# A helical minibinder against a hemerythrin-like protein

The target was a hemerythrin-like domain-containing protein from Planctomycetota: MGATVDSFKATHKAAIDLLGQIDSQSGQKRLDTLNSLKDALLAHVAEENKVITESMGKSDNVFFKSAAQSFIDELGKIAENALLPFFNKYSTPDAVDSGDFVSDFDGIKSALAGRIAFEEGTFYPELEKIGY

The starting binder was this 80-residue miniprotein: MTISELLLRTFLANARMYVALILSYASQLERAKREGGPEEEIREFERSIERLLEGFARDTVGFVARFLPVHEEDERRARQ

Computed backbone of the complex, before any changes:
Amino acid sequence: MGATVDSFKATHKAAIDLLGQIDSQSGQKRLDTLNSLKDALLAHVAEENKVITESMGKSDNVFFKSAAQSFIDELGKIAENALLPFFNKYSTPDAVDSGDFVSDFDGIKSALAGRIAFEEGTFYPELEKIGY
Amino acid sequence: MTISELLLRTFLANARMYVALILSYASQLERAKREGGPEEEIREFERSIERLLEGFARDTVGFVARFLPVHEEDERRARQ
Repeated sequence: MGATVDSFKATHKAAIDLLGQIDSQSGQKRLDTLNSLKDALLAHVAEENKVITESMGKSDNVFFKSAAQSFIDELGKIAENALLPFFNKYSTPDAVDSGDFVSDFDGIKSALAGRIAFEEGTFYPELEKIGY
Repeated sequence: MTISELLLRTFLANARMYVALILSYASQLERAKREGGPEEEIREFERSIERLLEGFARDTVGFVARFLPVHEEDERRARQ
């Protein structure tokens, strides 16, 4: 019961592990791990959007449906305007070794931590209640 | 986008979901009270609202603590 939420939490843990590895790496190895993080995050977002959209069809509550749609829309804006530009900026071994990387990456980590905590503590319990 | 803008947009998306979930439970609570629903169901809706309010308050305080130093640094860089 709650297999979908369990899968999302596992994906979150995998992303958190990659964040930690990136901190201790440099050069090509750091870039390789960063690209793995990018792939994991994009796959997670796609699957999460699919599940959130499906949950809207299972609910007759106008407020829940409005919140779910807004959550999808805002995630799309963050991905387009922050996450993808970040990964594009840091696409070479030299770029990920720069002082700019450390500052920008700290911001990305903080935003991801906040989103993950909200999802696991607040949103995912709501999905579990309706069968995810 | 600056880092503080990213943090703010992330928080605002979460805040919007908190409010919407509270409204969702409040609408269910109002209906249950009006229709004479089971007291246990009414209490569960009330507990859900309380948990969401507590979570929202906690997340708001945590956000401000993270946001302010990052915003000050972003402002400093923009003026150089």

The site was almost entirely helical. The binder's first helix ran from target A82 and G107, across an aromatic patch around F71 and F118, to N61 and E126. Its second helix reached target S103. Everything we will say about structures and binding comes from computation, with nothing measured.

## The start of helix 1 and the aromatic patch

Our first candidate carried I3P, near the start of helix 1, where isoleucine had rested against target G107. Computed binding went up. Proline kept that contact, and binder R66 gained a salt bridge to target D106. Proline often suits the first turn of a helix, so it may have steadied the backbone. This candidate became the parent, the best design so far and the basis for comparison.

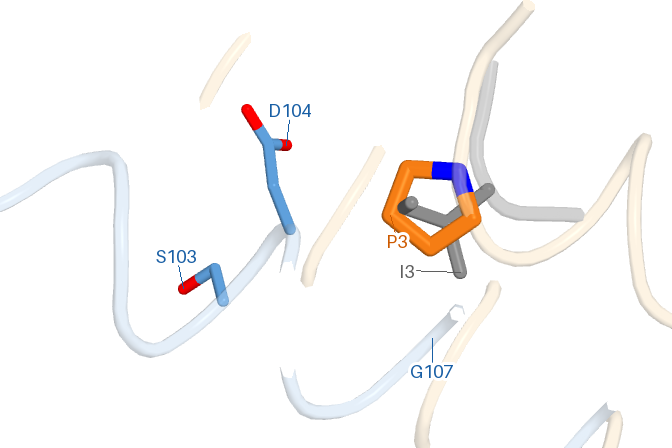
I3P is shown with the old side chain in gray, the new one in orange, and target S103, D104 and G107 in blue. Dashes in these pictures mark polar contacts in a single prediction; the text counts only contacts that most of the models share.

Next, P3A replaced that proline beside target G107, while A78R changed a helix 2 residue with no lasting target contact. The predicted effect was negative. Alanine only grazed G107, the arginine found no steady partner, and the bridge to target D106 disappeared. Losing proline's rigidity is a plausible cause, though the two swaps cannot be separated.

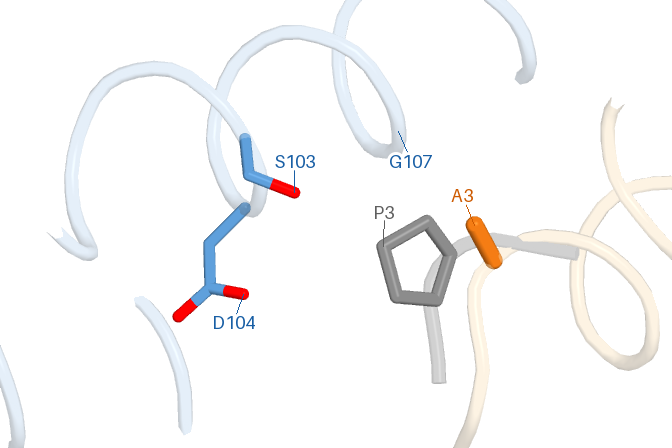
P3A is shown beside target S103, D104 and G107.

L7V shortened a leucine that lay against target S110 and A111. Computed binding rose, and the swap joined the parent. Valine held both contacts and added target G107, while binder N14 gained a hydrogen bond to the backbone of target G114. Binder R66 lost its bridge to D106. Perhaps the smaller side chain let the helix settle closer to this stretch of small residues.

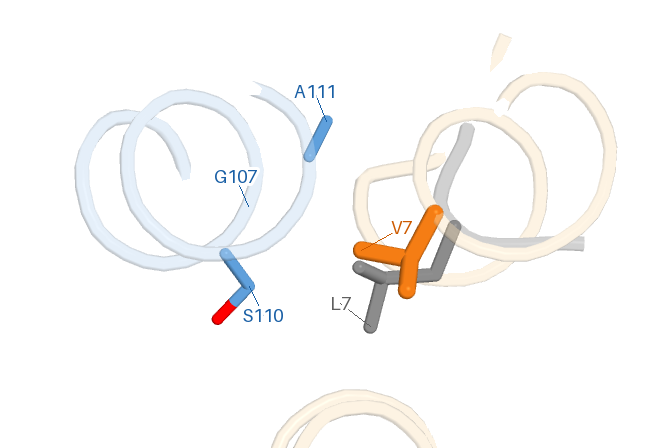
L7V is shown with target G107, S110 and A111.

Two aromatics then came in together, N14Y and A20F. The asparagine had bonded to target G114 and touched F118, and the alanine had sat on target A67. Computed binding hardly moved, so the parent stayed. Tyrosine lay against target G114, R115 and F118 without the hydrogen bond, and phenylalanine covered S66, A67 and S70. Binder T10 and A13 lost contacts, which may have offset the added packing.

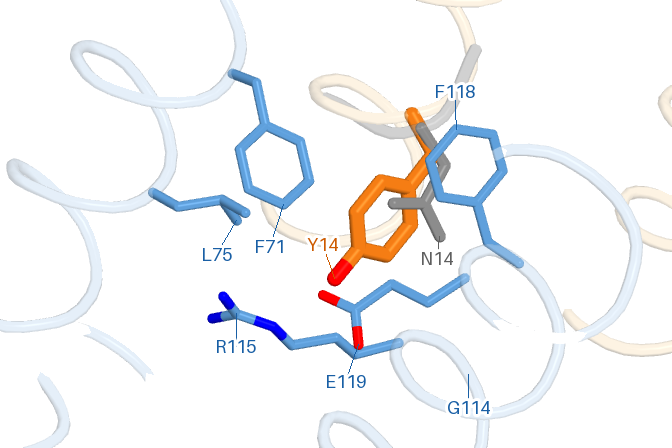
N14Y is shown among target residues including F71, G114, R115 and F118.

With P3L we returned to the proline, which in this parent only brushed target S103, D104 and G107. Computed binding fell sharply. Leucine did pack against D104 and G107, but binder V7 lost G107, and distant S27 lost its hydrogen bond to target N61. Backbone shape probably mattered more here than side-chain contact.

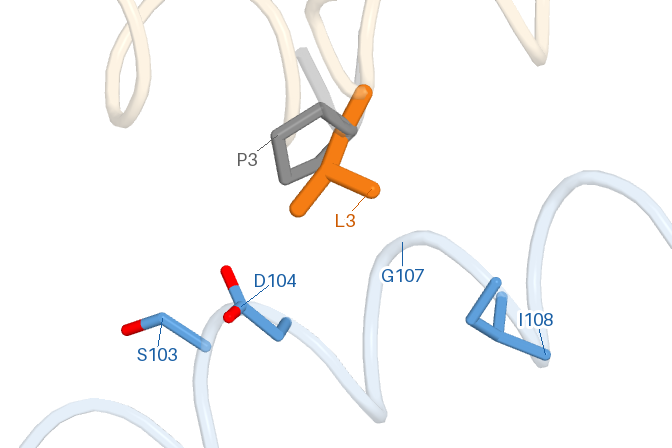
P3L is shown near target S103, D104, G107 and I108.

## The two ends of helix 1

S27V replaced a serine that hydrogen-bonded to target N61 and leaned on F63. The predicted effect was neutral. Valine could not make that bond and scarcely reached F63, suggesting that the serine's contacts contributed little.

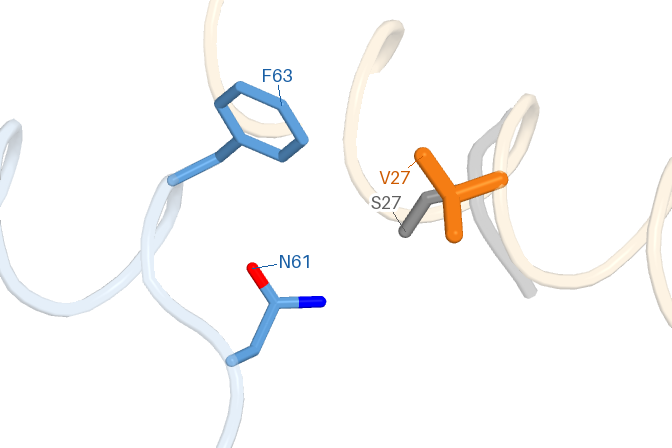
S27V is shown with target N61 and F63.

At the other end, L6V trimmed a leucine nestled among target A82, I108 and A111. Computed binding stayed about level. Valine retained only A82, so leucine's full reach was apparently dispensable.

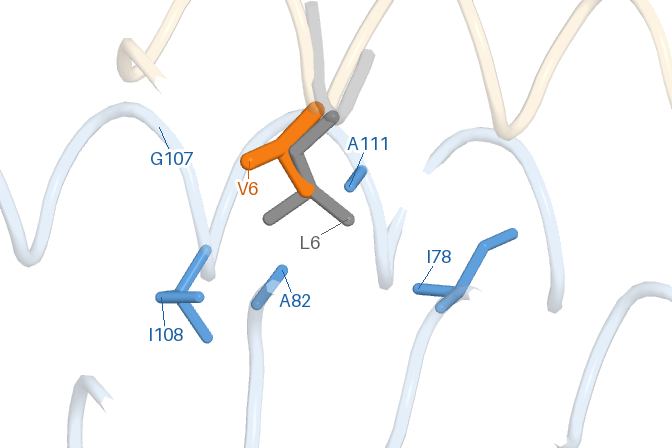
L6V is shown facing target residues including A82, I108 and A111.

One candidate changed both ends, with L6W at that same leucine and S24Q at a serine hydrogen-bonded to target N61. The predicted effect was strongly negative. Tryptophan touched target A82 and I108 but not A111, and glutamine met N61 without bonding to it. Binder V7 and T10 also lost packing. The large ring may have wedged the helices apart, although the missing hydrogen bond could also be responsible.

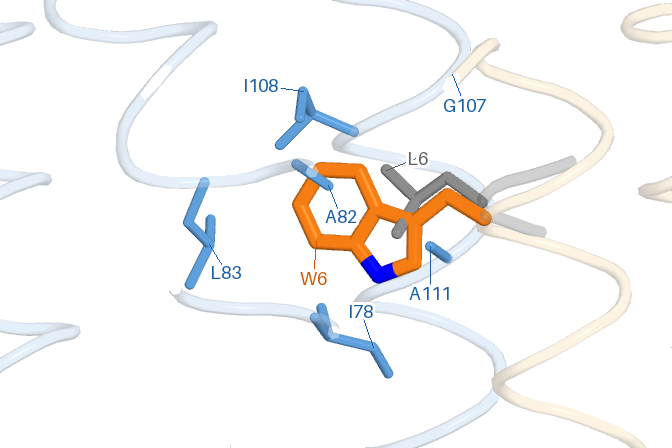
L6W is shown among target residues including I78, A82, I108 and A111.

## Helix 2 and the edges of the site

S27R came paired with R66A. The serine had contacted target N61 and F63, while the arginine had bonded to the backbone of target S110 and lain along S110 and A113. There was little change in computed binding. The new arginine skimmed target V62 and F63, and the alanine hardly met S110. Neither original side chain seemed essential.

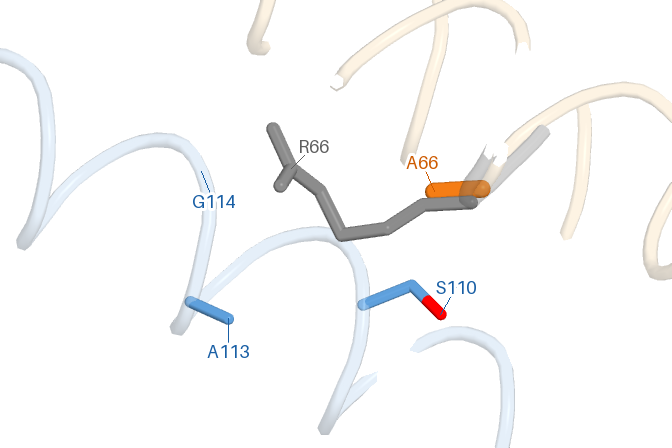
R66A is shown with target S110, A113 and G114.

R77Q removed the charge from a binder arginine that formed salt bridges with target D100 and D104, touched S103, and sat near the positive K89. Computed binding went down. Glutamine hydrogen-bonded to S103, but the bridges were gone, as was binder E73's bond to S103. Attraction to the acidic pair had probably outweighed any repulsion from K89.

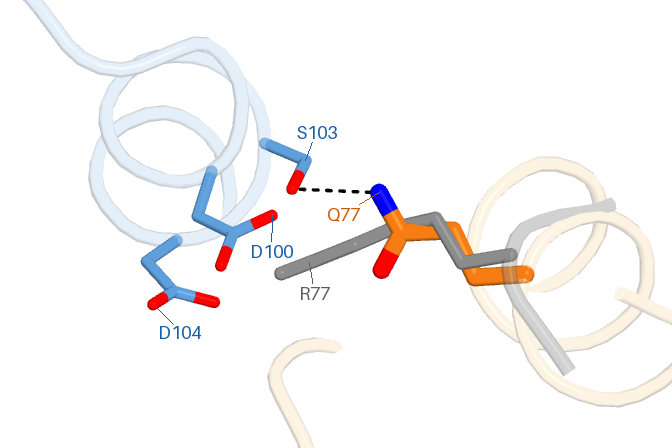
R77Q is shown with target D100, S103 and D104.

At the binder's N terminus, M1Y replaced a methionine resting on target N81 and A82. The predicted effect was negligible. Tyrosine kept both, reached target I78, and made a backbone-to-backbone hydrogen bond with N81. The contacts do not explain why these additions brought no benefit.

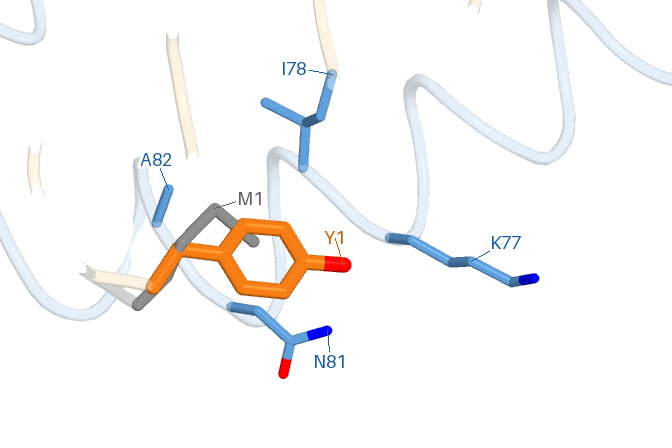
M1Y is shown beside target K77, I78, N81 and A82.

R66N and R77T then replaced both the arginine on target S110 and A113 and the one bridging to D100 and D104. Computed binding dropped steeply. Asparagine made only glancing contact with S110, and threonine had no stable partner. Given R77Q, the lost salt bridges likely explain part of the drop, and loosening helix 2 at a second point may have deepened it.

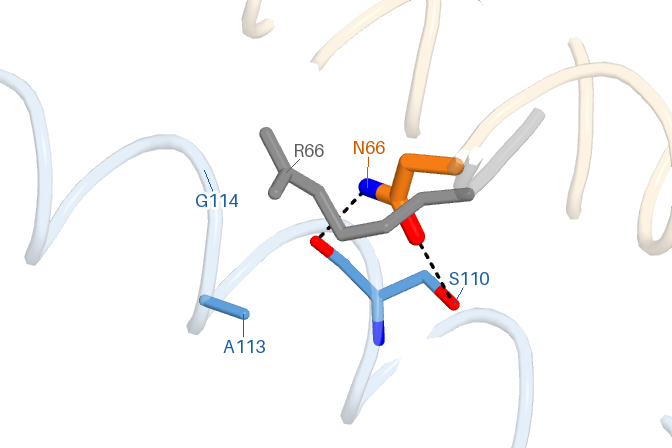
R66N is shown with target S110, A113 and G114.

## The surface around target T122 and the flanking contacts

L21R changed a leucine lying against target F64 and E126, and its companion L52Y changed one that just reached target T122. Together they had a negative predicted effect. Arginine kept the leucine's contacts and added a salt bridge to E126, while tyrosine packed against T122 and hydrogen-bonded to E126. However, binder Y25 lost its packing on E126 and its bond to target K129, and M17 lost target A67. The newcomers may have displaced better interactions than they supplied.

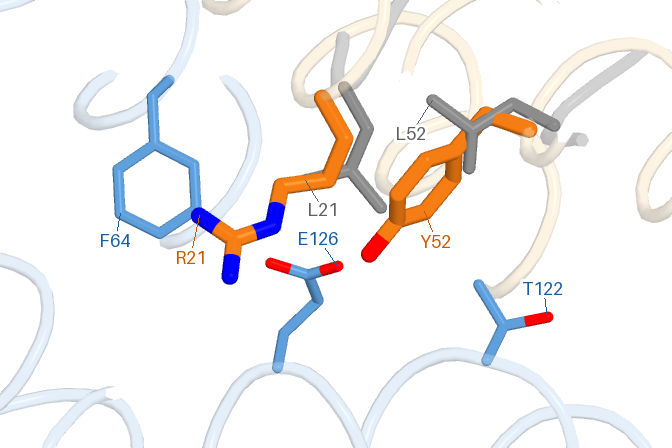
L21R and L52Y are shown with target F64, T122 and E126.

Y18S and A20G shrank two residues in helix 1. The tyrosine had lain on target F118 and T122, hydrogen-bonding to the latter, and the alanine had touched target A67. Computed binding went up, and both swaps passed into the parent. Neither new residue made much contact, but binder S24 now met target F64, S48 bonded to target K129, and R66 reached target G114. Binder V7 and A13 lost some packing. Less bulk may have let the whole binder seat better, though we cannot credit either swap alone.

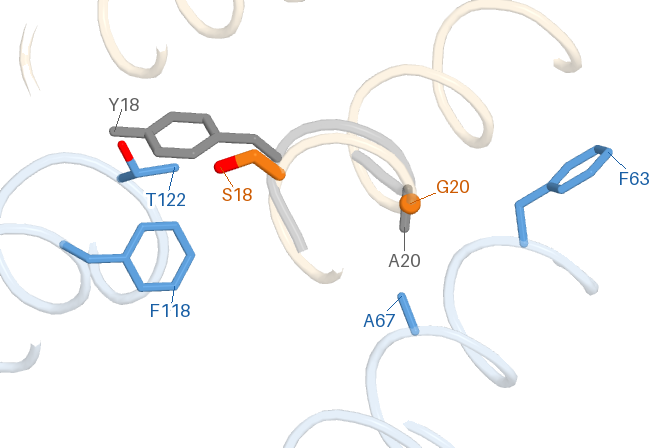
Y18S and A20G are shown with target F63, A67, F118 and T122.

L6H revisited the leucine among target A82, I108 and A111, alongside D59T at an aspartate on the fringe of target F118 and T122. Computed binding held steady. Histidine preserved the leucine's contacts, and threonine only brushed F118. Position 6 seemed able to accept a modest ring, even a polar one.

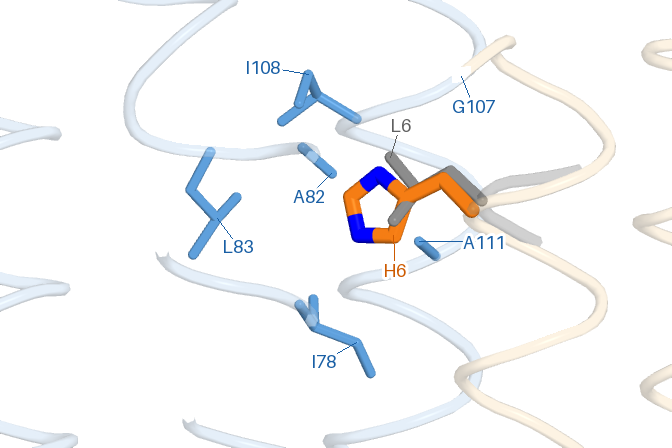
L6H is shown among target residues including A82, I108 and A111.

S27M put a long, flexible side chain in place of the serine that bonded to target N61 and touched F63. The predicted effect was close to nil. Methionine lay against both without the hydrogen bond, consistent with a tolerant position at the rim.

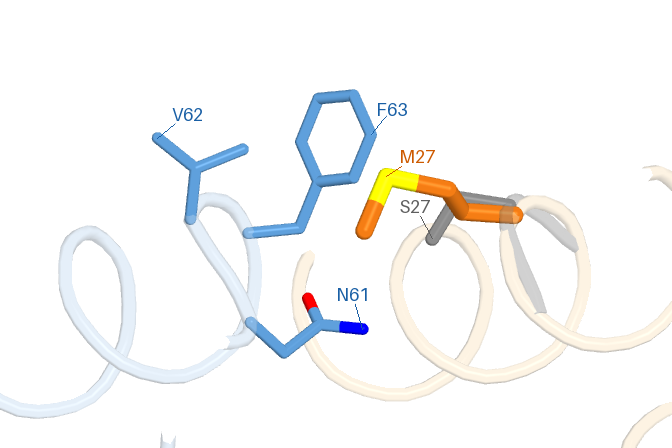
S27M is shown beside target N61, V62 and F63.

G55R and R77H changed a glycine that scarcely met target T122 and the arginine paired with target D100 and D104. Computed binding declined. The new arginine touched target G121 and bonded to its backbone, but histidine merely grazed S103, and binder S48 lost its bond to target K129. The missing salt bridges were again a likely cause, although G55R may have contributed.

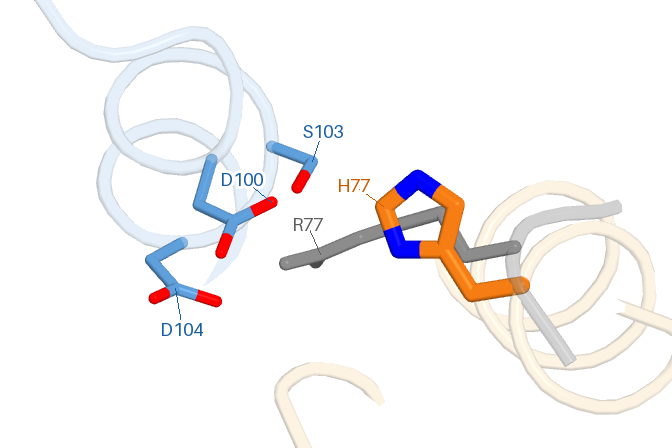
R77H is shown with target D100, S103 and D104.

D59N neutralized the aspartate at the edge of target F118 and T122. This left computed binding essentially unchanged. Asparagine stayed in faint contact with those residues and target A117, so the charge probably mattered little.

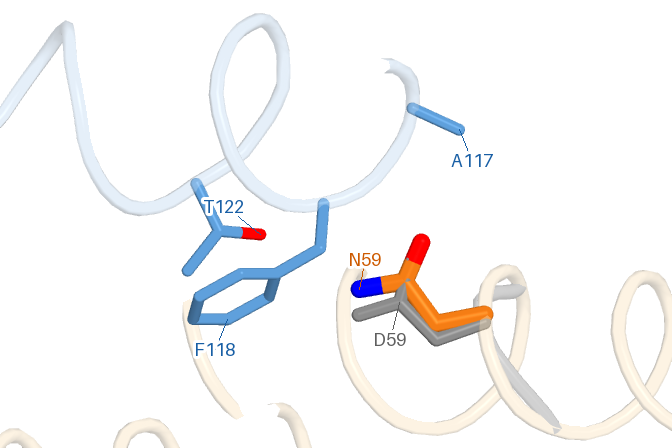
D59N is shown near target A117, F118 and T122.

## The whole interface

The best design carried I3P, L7V, Y18S and A20G. Its computed binding was far above that of the start, and its interface was modelled with confidence.

Its sequence was: MTPSELVLRTFLANARMSVGLILSYASQLERAKREGGPEEEIREFERSIERLLEGFARDTVGFVARFLPVHEEDERRARQ

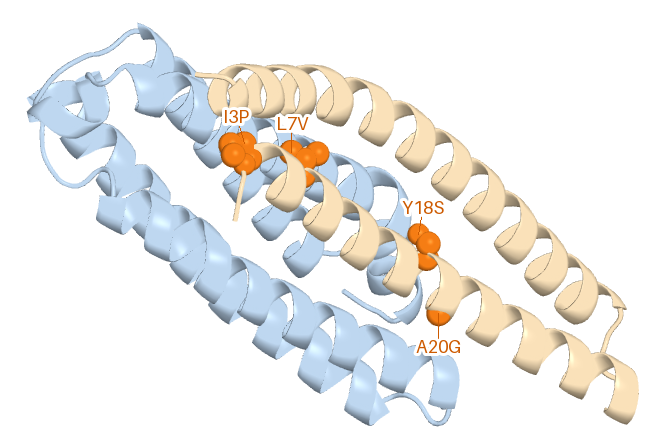
The final complex is shown with the target in pale blue, the binder in pale orange, and side chains that differ from the start as orange spheres.

So what did this target want? In the model, a hydrophobic stripe on helix 1 carried the interface. Binder L6 and V7 lay around target A111, M17 sat among target F71, F118 and F123, and L21 rested on target F64. Polar contacts lined it, with binder N14, R16, S24 and Y25 meeting target G114, E74, N61 and E126, respectively. M17, R16 and Y25 were never swapped, so their importance was inferred from structure alone.

The predictions favored proline at binder position 3, a compact valine at 7, and small residues at 18 and 20 taken together. On helix 2 they favored arginine at 77, long and positive enough to bridge to target D100 and D104. Positions 1, 27 and 59 tolerated the swaps tried, and position 6 accepted small or medium side chains.

They disfavored replacing the proline or removing the charge at 77. Less certainly, since the swaps came in pairs, they also disfavored tryptophan at 6 with glutamine at 24, and crowding target E126 from positions 21 and 52. Across these candidates, extra contacts at one residue were a poor guide to predicted binding, so we had to read each swap together with what its neighbors gained or lost.